The target is a cupin domain-containing protein from Paraburkholderia.

Target sequence: MSEPPVEKAPTYRAFTSCDIVAAHALSLAAGWPHGGQGTDGTIVPIDSAPQLEPSGAPLAELLLTPTPHCRNQTDHRSLDGKFTCGTWDSTPYHRLAMSYSHYELMHLLEGSVTFVDETGRPATFSRGDIFLVEQGARCSWESREHVAKVLPFIVWHKAVDRPLITPAG

Starting minibinder: ETTLEDLKKFAKKNPKREKMYKKFEKQLKKMKKNGASLDELADFILAFMQQMYAFVKKQVAKGELEKEDEDEMWNILTSYLWN

All structures and outcomes below are computed predictions, not laboratory measurements.

## Trial 1: F24L/A47E

The binder's F24 and A47 only graze the target, at I165 and L164 respectively. With both mutated, the design ranks about the same, and the starting sequence remains the current lead. E47 forms a salt bridge with target R162, but L24 finds no lasting partner and binder Q51 stops packing against I165. The gain and losses may cancel.

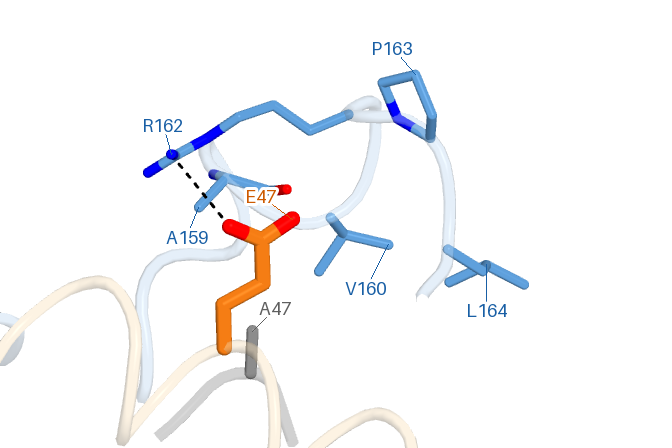
A47E near target R162, P163 and L164, with the old side chain in gray, the new one in orange and target residues in blue. Here and below, any dashes link polar atoms that lie close in one sampled model; the description keeps to bonds found in a majority of the models.

## Trial 2: L38Y/Q50I/D71G

Binder L38 rests against target E61 and L62, Q50 has no regular partner, and D71 pairs with target R77. The predicted effect is negative. The binder cannot be placed reliably, so there are no new contacts to read. Crowding by tyrosine, the removal of a salt bridge and a helix-weakening glycine are all possible causes.

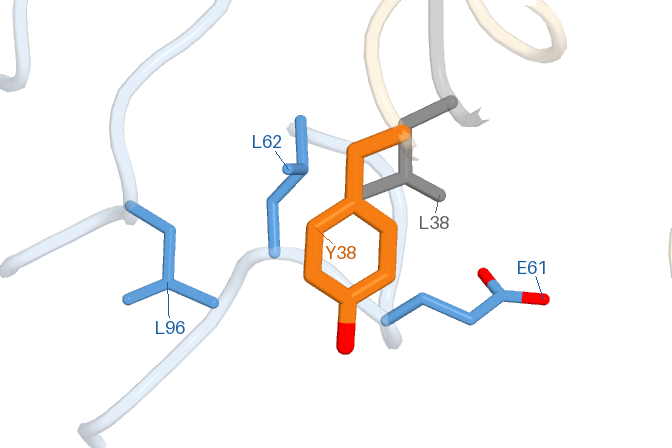
L38Y beside target E61, L62 and L96.

## Trial 3: T3S/D6L/N83D

Binder T3 lies against target G56 and hydrogen-bonds to A57, backbone to backbone, while D6 skims S55 and G56. The binder's C-terminal N83 touches target P58 and W88 and hydrogen-bonds to G56, A57, Y93 and R95.

This set is predicted to stabilize the complex and becomes the current lead. S3 and L6 behave much like their predecessors. D83 forms a salt bridge with target R95, a hydrogen bond with Y93 and backbone hydrogen bonds with Y100 and K149. Placing a negative charge beside arginine plausibly outweighs some lost packing on target L59, though the three mutations are not separated.

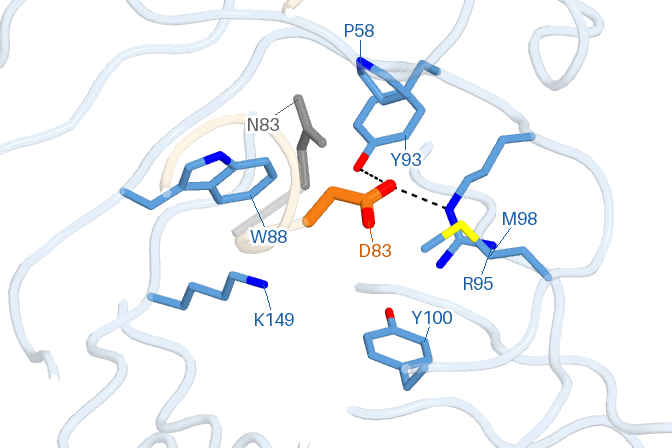
N83D among target Y93, R95, Y100 and K149.

## Trial 4: F24M/Q51V

In the current lead, F24 makes no consistent target contact, while Q51 packs against target P163 and L164 and hydrogen-bonds to the L164 backbone. The calculation is indifferent to the pair, and neither is kept. M24 stays unengaged and V51 only brushes L164, suggesting that the glutamine's contacts contribute little.

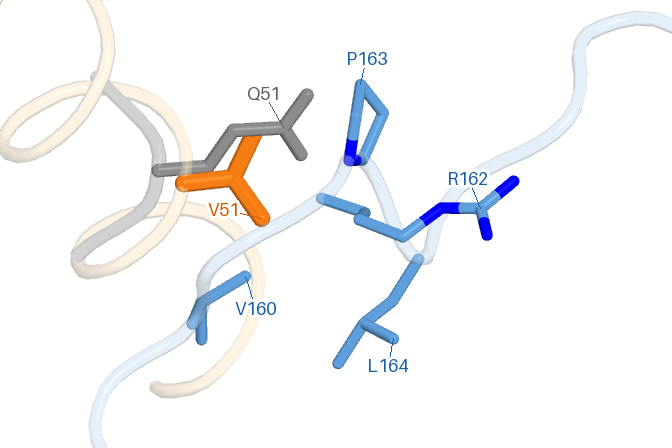
Q51V near target P163 and L164.

## Trial 5: T2M

Near the binder's N-terminus, T2 nestles against target P58 and A60. Methionine ranks worse and is dropped. It makes only glancing contact with target G56, A57 and T67, and binder Q51 loses its packing on L164. A short, branched threonine probably fits this loop better than a long, flexible side chain.

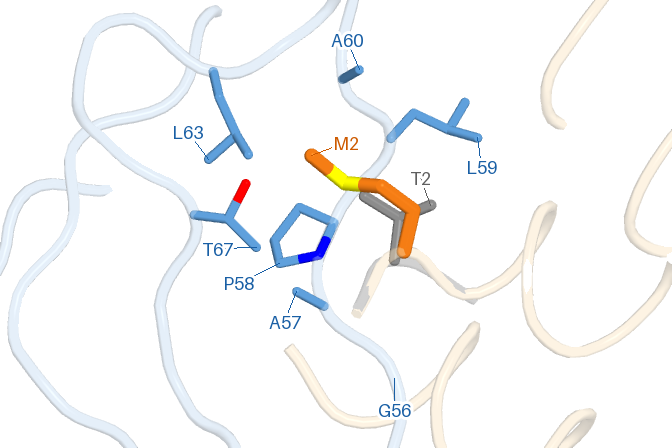
T2M beside target G56, A57, P58 and A60.

## Trial 6: Q51R/K67A

Binder Q51 sits against target P163 and L164, and K67 lies near the like-charged target R77. The predicted effect is neutral, so the current lead stays. Neither new residue holds a target contact. Relief of repulsion might offset the lost glutamine contacts, or both positions may matter little.

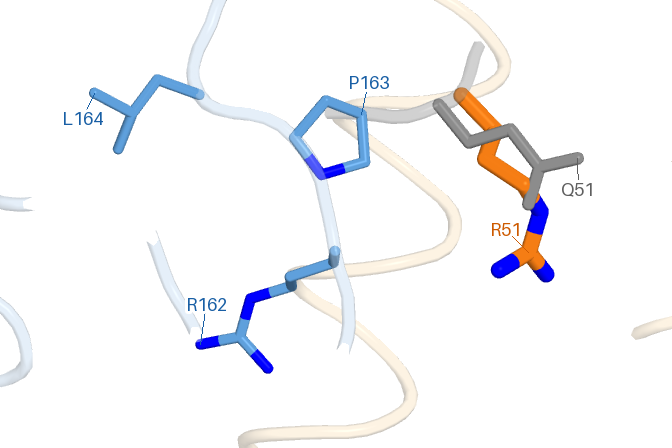
Q51R near target R162, P163 and L164.

## Trial 7: Q27L/K32F/A47F

Binder Q27 has no stable partner, K32 forms a salt bridge with target E61, and A47 lightly touches L164. The ranking hardly moves, and the set is left behind. L27 packs on target I165, F47 leans on R162, and binder K16 and K19 reach P167, but F32 gives up the salt bridge. Extra contact with the target's C-terminal stretch brings no net gain here.

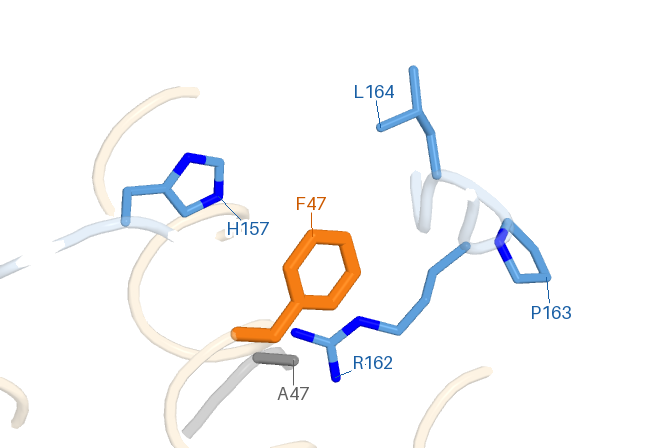
A47F near target H157, R162 and L164.

## Trial 8: A47D/L81F

Binder A47 is at the edge of target L164, while L81 packs against H102 and hydrogen-bonds to it through the backbone. The design ranks level with the current lead and is not adopted. D47 pairs with target R162, and F81 keeps the H102 contacts while adding F153 and V155. Position 81 seems to have room for a ring without needing one.

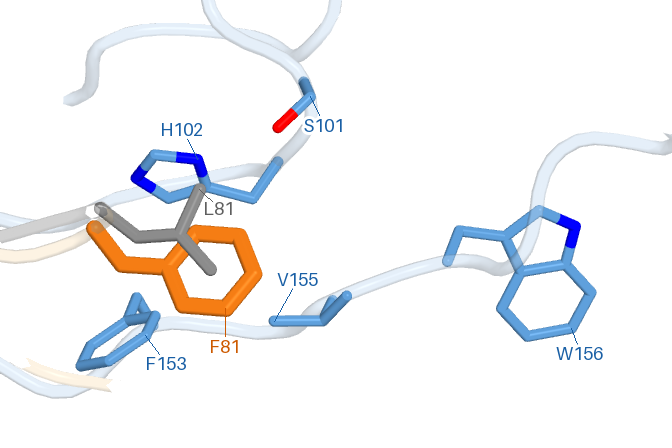
L81F beside target H102, F153 and V155.

## Trial 9: A54M

A54, in the binder's third helix, has no persistent contact with the target. Methionine leaves the prediction essentially unchanged and is not retained. It finds no partner either, so its extra length probably goes unused.

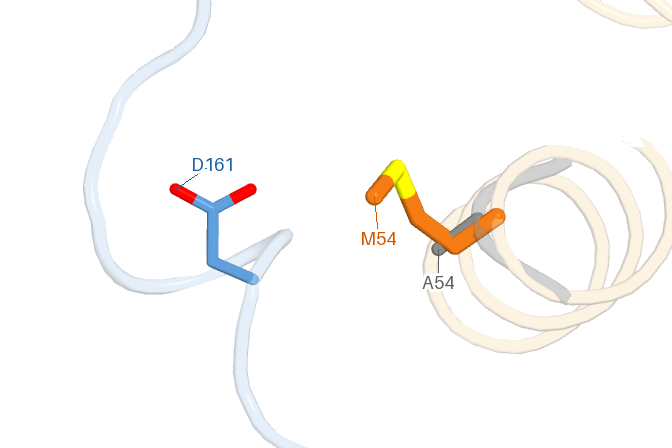
A54M with target D161.

## Trial 10: W74Y

In the binder's fourth helix, W74 packs against target R77, G81, T84 and W156. Tyrosine is favored by the calculation and joins the current lead. It loses W156 but keeps R77 and G81 and now hydrogen-bonds to T84, while binder L81 gains packing on target V155. A smaller ring with a hydroxyl appears to suit this partly polar patch.

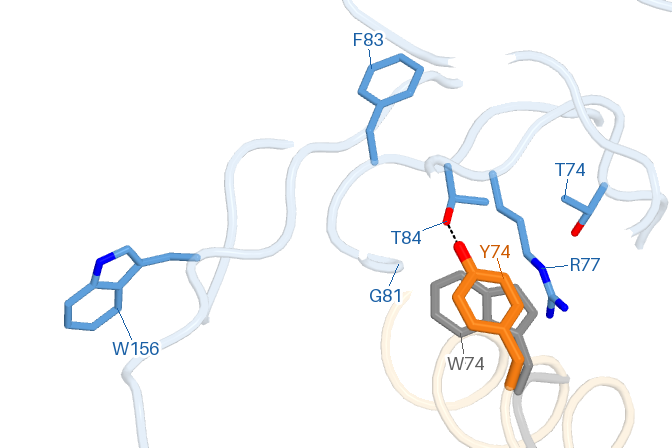
W74Y among target R77, G81, T84 and W156.

## Trial 11: S3T/D83Q

Binder S3 makes a backbone hydrogen bond with target A57, and D83 holds the salt bridge to R95 and the hydrogen bond to Y93. The pair is predicted to destabilize the complex strongly and is discarded. T3 keeps the bond to A57 and adds contacts. Q83 still reaches target R95 and Y100 through backbone hydrogen bonds, but loses the salt bridge and the bonds to Y93 and K149. The missing charge is the likeliest cause, although T3 could contribute.

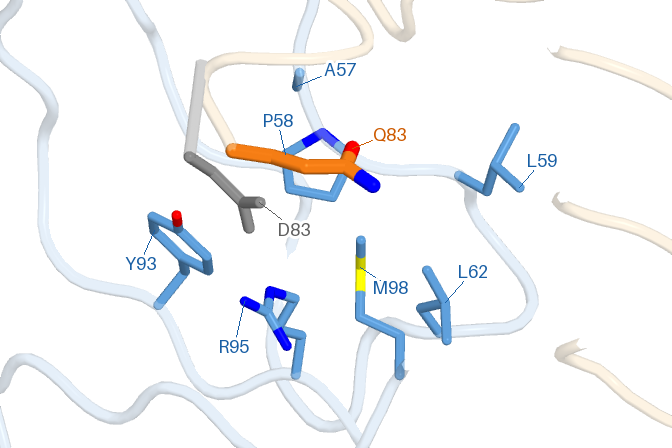
D83Q near target P58, Y93, R95 and M98.

## Trial 12: Y74H/T78V/D83Q

Binder Y74 touches target R77, G81 and T84, T78 rests on F153, and D83 pairs with R95. This combination ranks worse, leaving the current lead in place. H74 hydrogen-bonds to target R77 and T84, V78 shifts from F153 to T84, and Q83 again lacks the salt bridge. A second decline with D83Q strengthens the case for aspartate without isolating it.

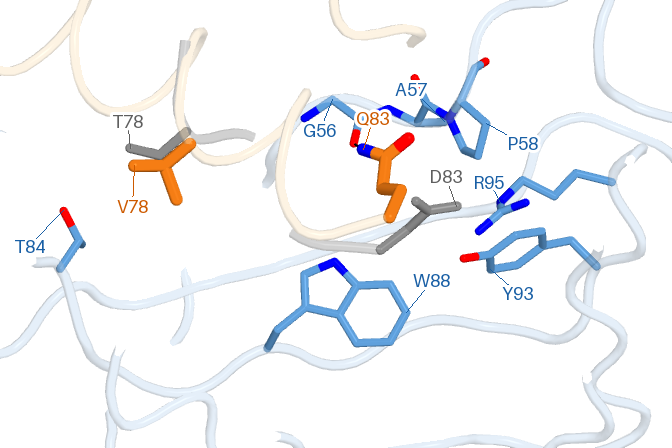
D83Q and T78V with target P58, T84, Y93 and R95.

## Trial 13: A42H/Y53W

Both positions lie in the binder's third helix, where A42 has no steady partner and Y53 just reaches target R77. The predicted effect is positive, and both mutations enter the current lead. H42 packs on target M98 and hydrogen-bonds to S101, W53 covers D80 and G81, and binder E70 regains a salt bridge with R77. The larger side chains seem to fill unused space, and either or both could be responsible.

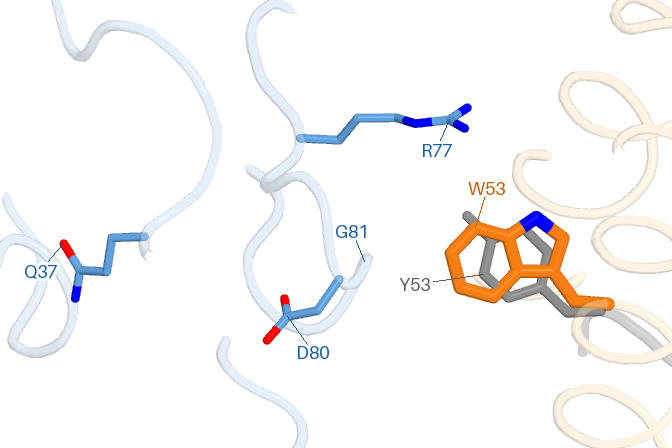
Y53W near target R77, D80 and G81.

## Trial 14: T2L/H42V

Binder T2 packs against target P58, and H42 engages M98 and S101. The calculation strongly disfavors the pair, and it is set aside. L2 loses its hold, and the backbone hydrogen bonds from binder E1 and S3 to target A57 disappear. V42 contacts target L59 and L62 instead and cannot hydrogen-bond to S101. Weakening two attachment points at once could explain the large drop.

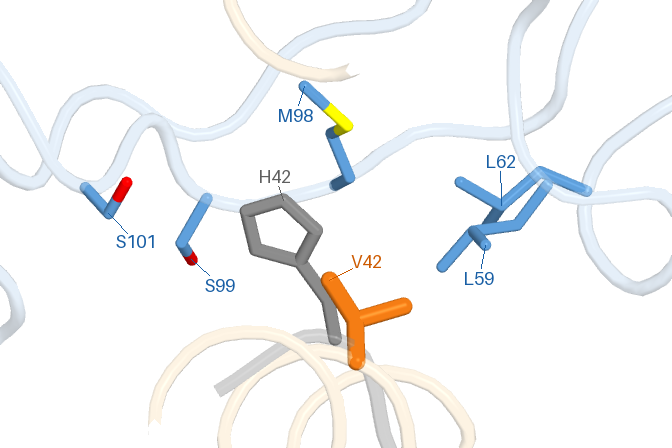
H42V among target L59, L62, M98 and S101.

## Trial 15: T2N/F55P

Binder T2 sits on target P58, whereas F55, in the third helix, has no regular target contact. The design ranks far worse and is not kept. N2 moves to target A57, P55 remains unengaged, and binder D83 loses packing on target Y93. Proline lacks the backbone NH that a helix relies on, so it may distort the binder, compounding the loss at P58.

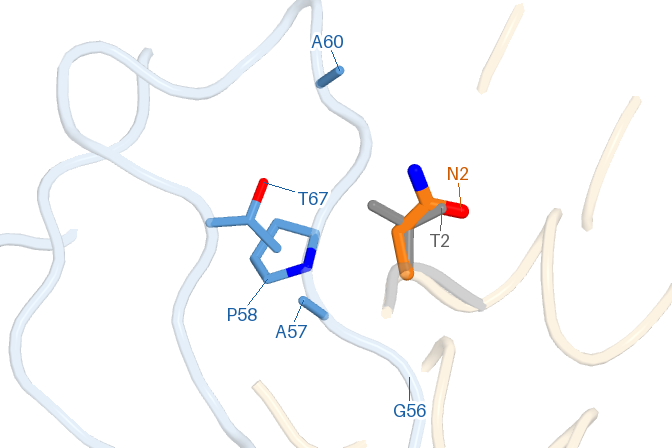
T2N beside target A57, P58 and A60.

## Trial 16: L6E/K19V/L38M

Binder L6 skims target S55 and G56, K19 has no firm partner, and L38 packs against E61, L62 and L96. The predicted effect is strongly negative, so the current lead stands. E6 hydrogen-bonds to the target's G56 backbone, V19 brushes A168, and M38 keeps E61 and L62 but loses L96. Leucine may fit better at 38, but these modest contact changes do not explain so large a decline.

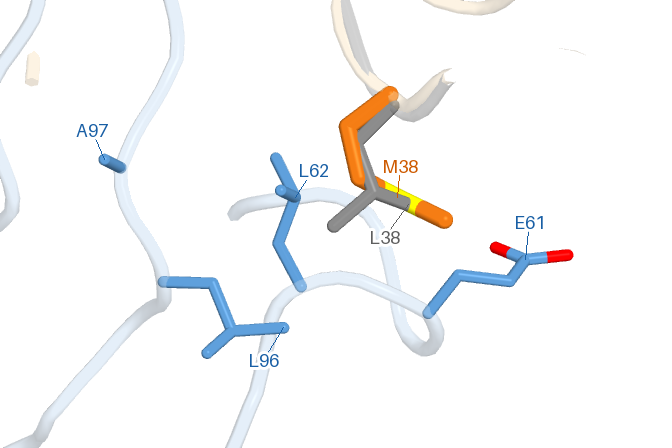
L38M beside target E61, L62 and L96.

## Trial 17: S3T/F48Y/Y74F

Binder S3 bonds to the target's A57 backbone, F48 packs on I165, and Y74 hydrogen-bonds to T84. Together the mutations are predicted to destabilize the complex substantially, and none is carried forward. T3 keeps its bond, Y48 largely pulls away from I165, and F74 packs on target T74, R77 and T84 with no hydroxyl to offer. Binder T2, L38 and W53 also lose some packing. The lost hydrogen bond fits the earlier gain from tyrosine, but any of the three could be involved.

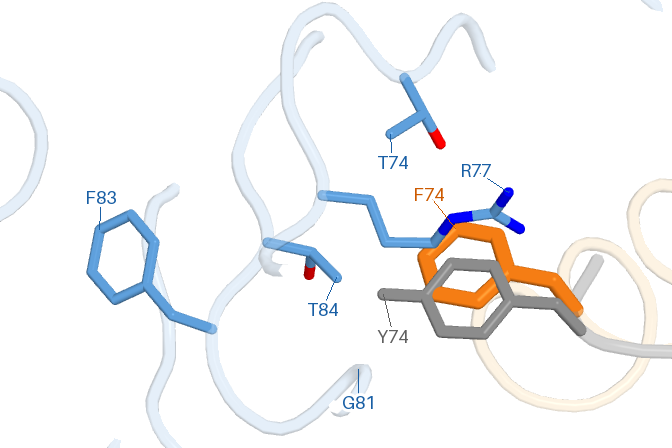
Y74F among target T74, R77 and T84.

## What this target wants

The best design comes from trial 13. It carries T3S/D6L/A42H/Y53W/W74Y/N83D and ranks far better than the start, with a confidently predicted interface.

Final sequence: ETSLELLKKFAKKNPKREKMYKKFEKQLKKMKKNGASLDELHDFILAFMQQMWAFVKKQVAKGELEKEDEDEMYNILTSYLWD

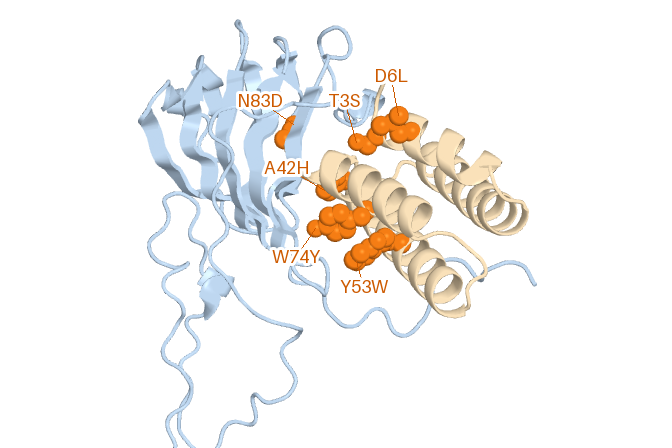
The final complex, with the target in pale blue, the binder in pale orange and side chains that differ from the start as orange spheres.

The predictions favor a firmly seated binder C-terminus, with aspartate at 83 facing target R95 and Y93. Beside it, binder W82, never mutated, packs among target W88, L151 and F153, and position 81 accepts leucine or phenylalanine. Tyrosine is preferred at binder position 74, where its ring lies on target R77 and it hydrogen-bonds to T84. The binder's acidic E70 and D71 also pair with R77.

Along the binder's third helix, the calculation favors histidine at 42, facing target M98 and S101, together with tryptophan at 53, over D80 and G81. The best design also retains L38 against target L62 and L96, D39 paired with R138, and F48 on I165. At the binder's N-terminus, threonine at 2 is favored against target P58, with neighboring backbone hydrogen bonds to A57.

The predictions argue against a long side chain at binder position 2 and, less directly, against removing the charge at 83, replacing L38 or putting proline or glycine in a helix. Changes at binder positions 24, 47, 51 and 54 bring no predicted benefit, even when they add a salt bridge.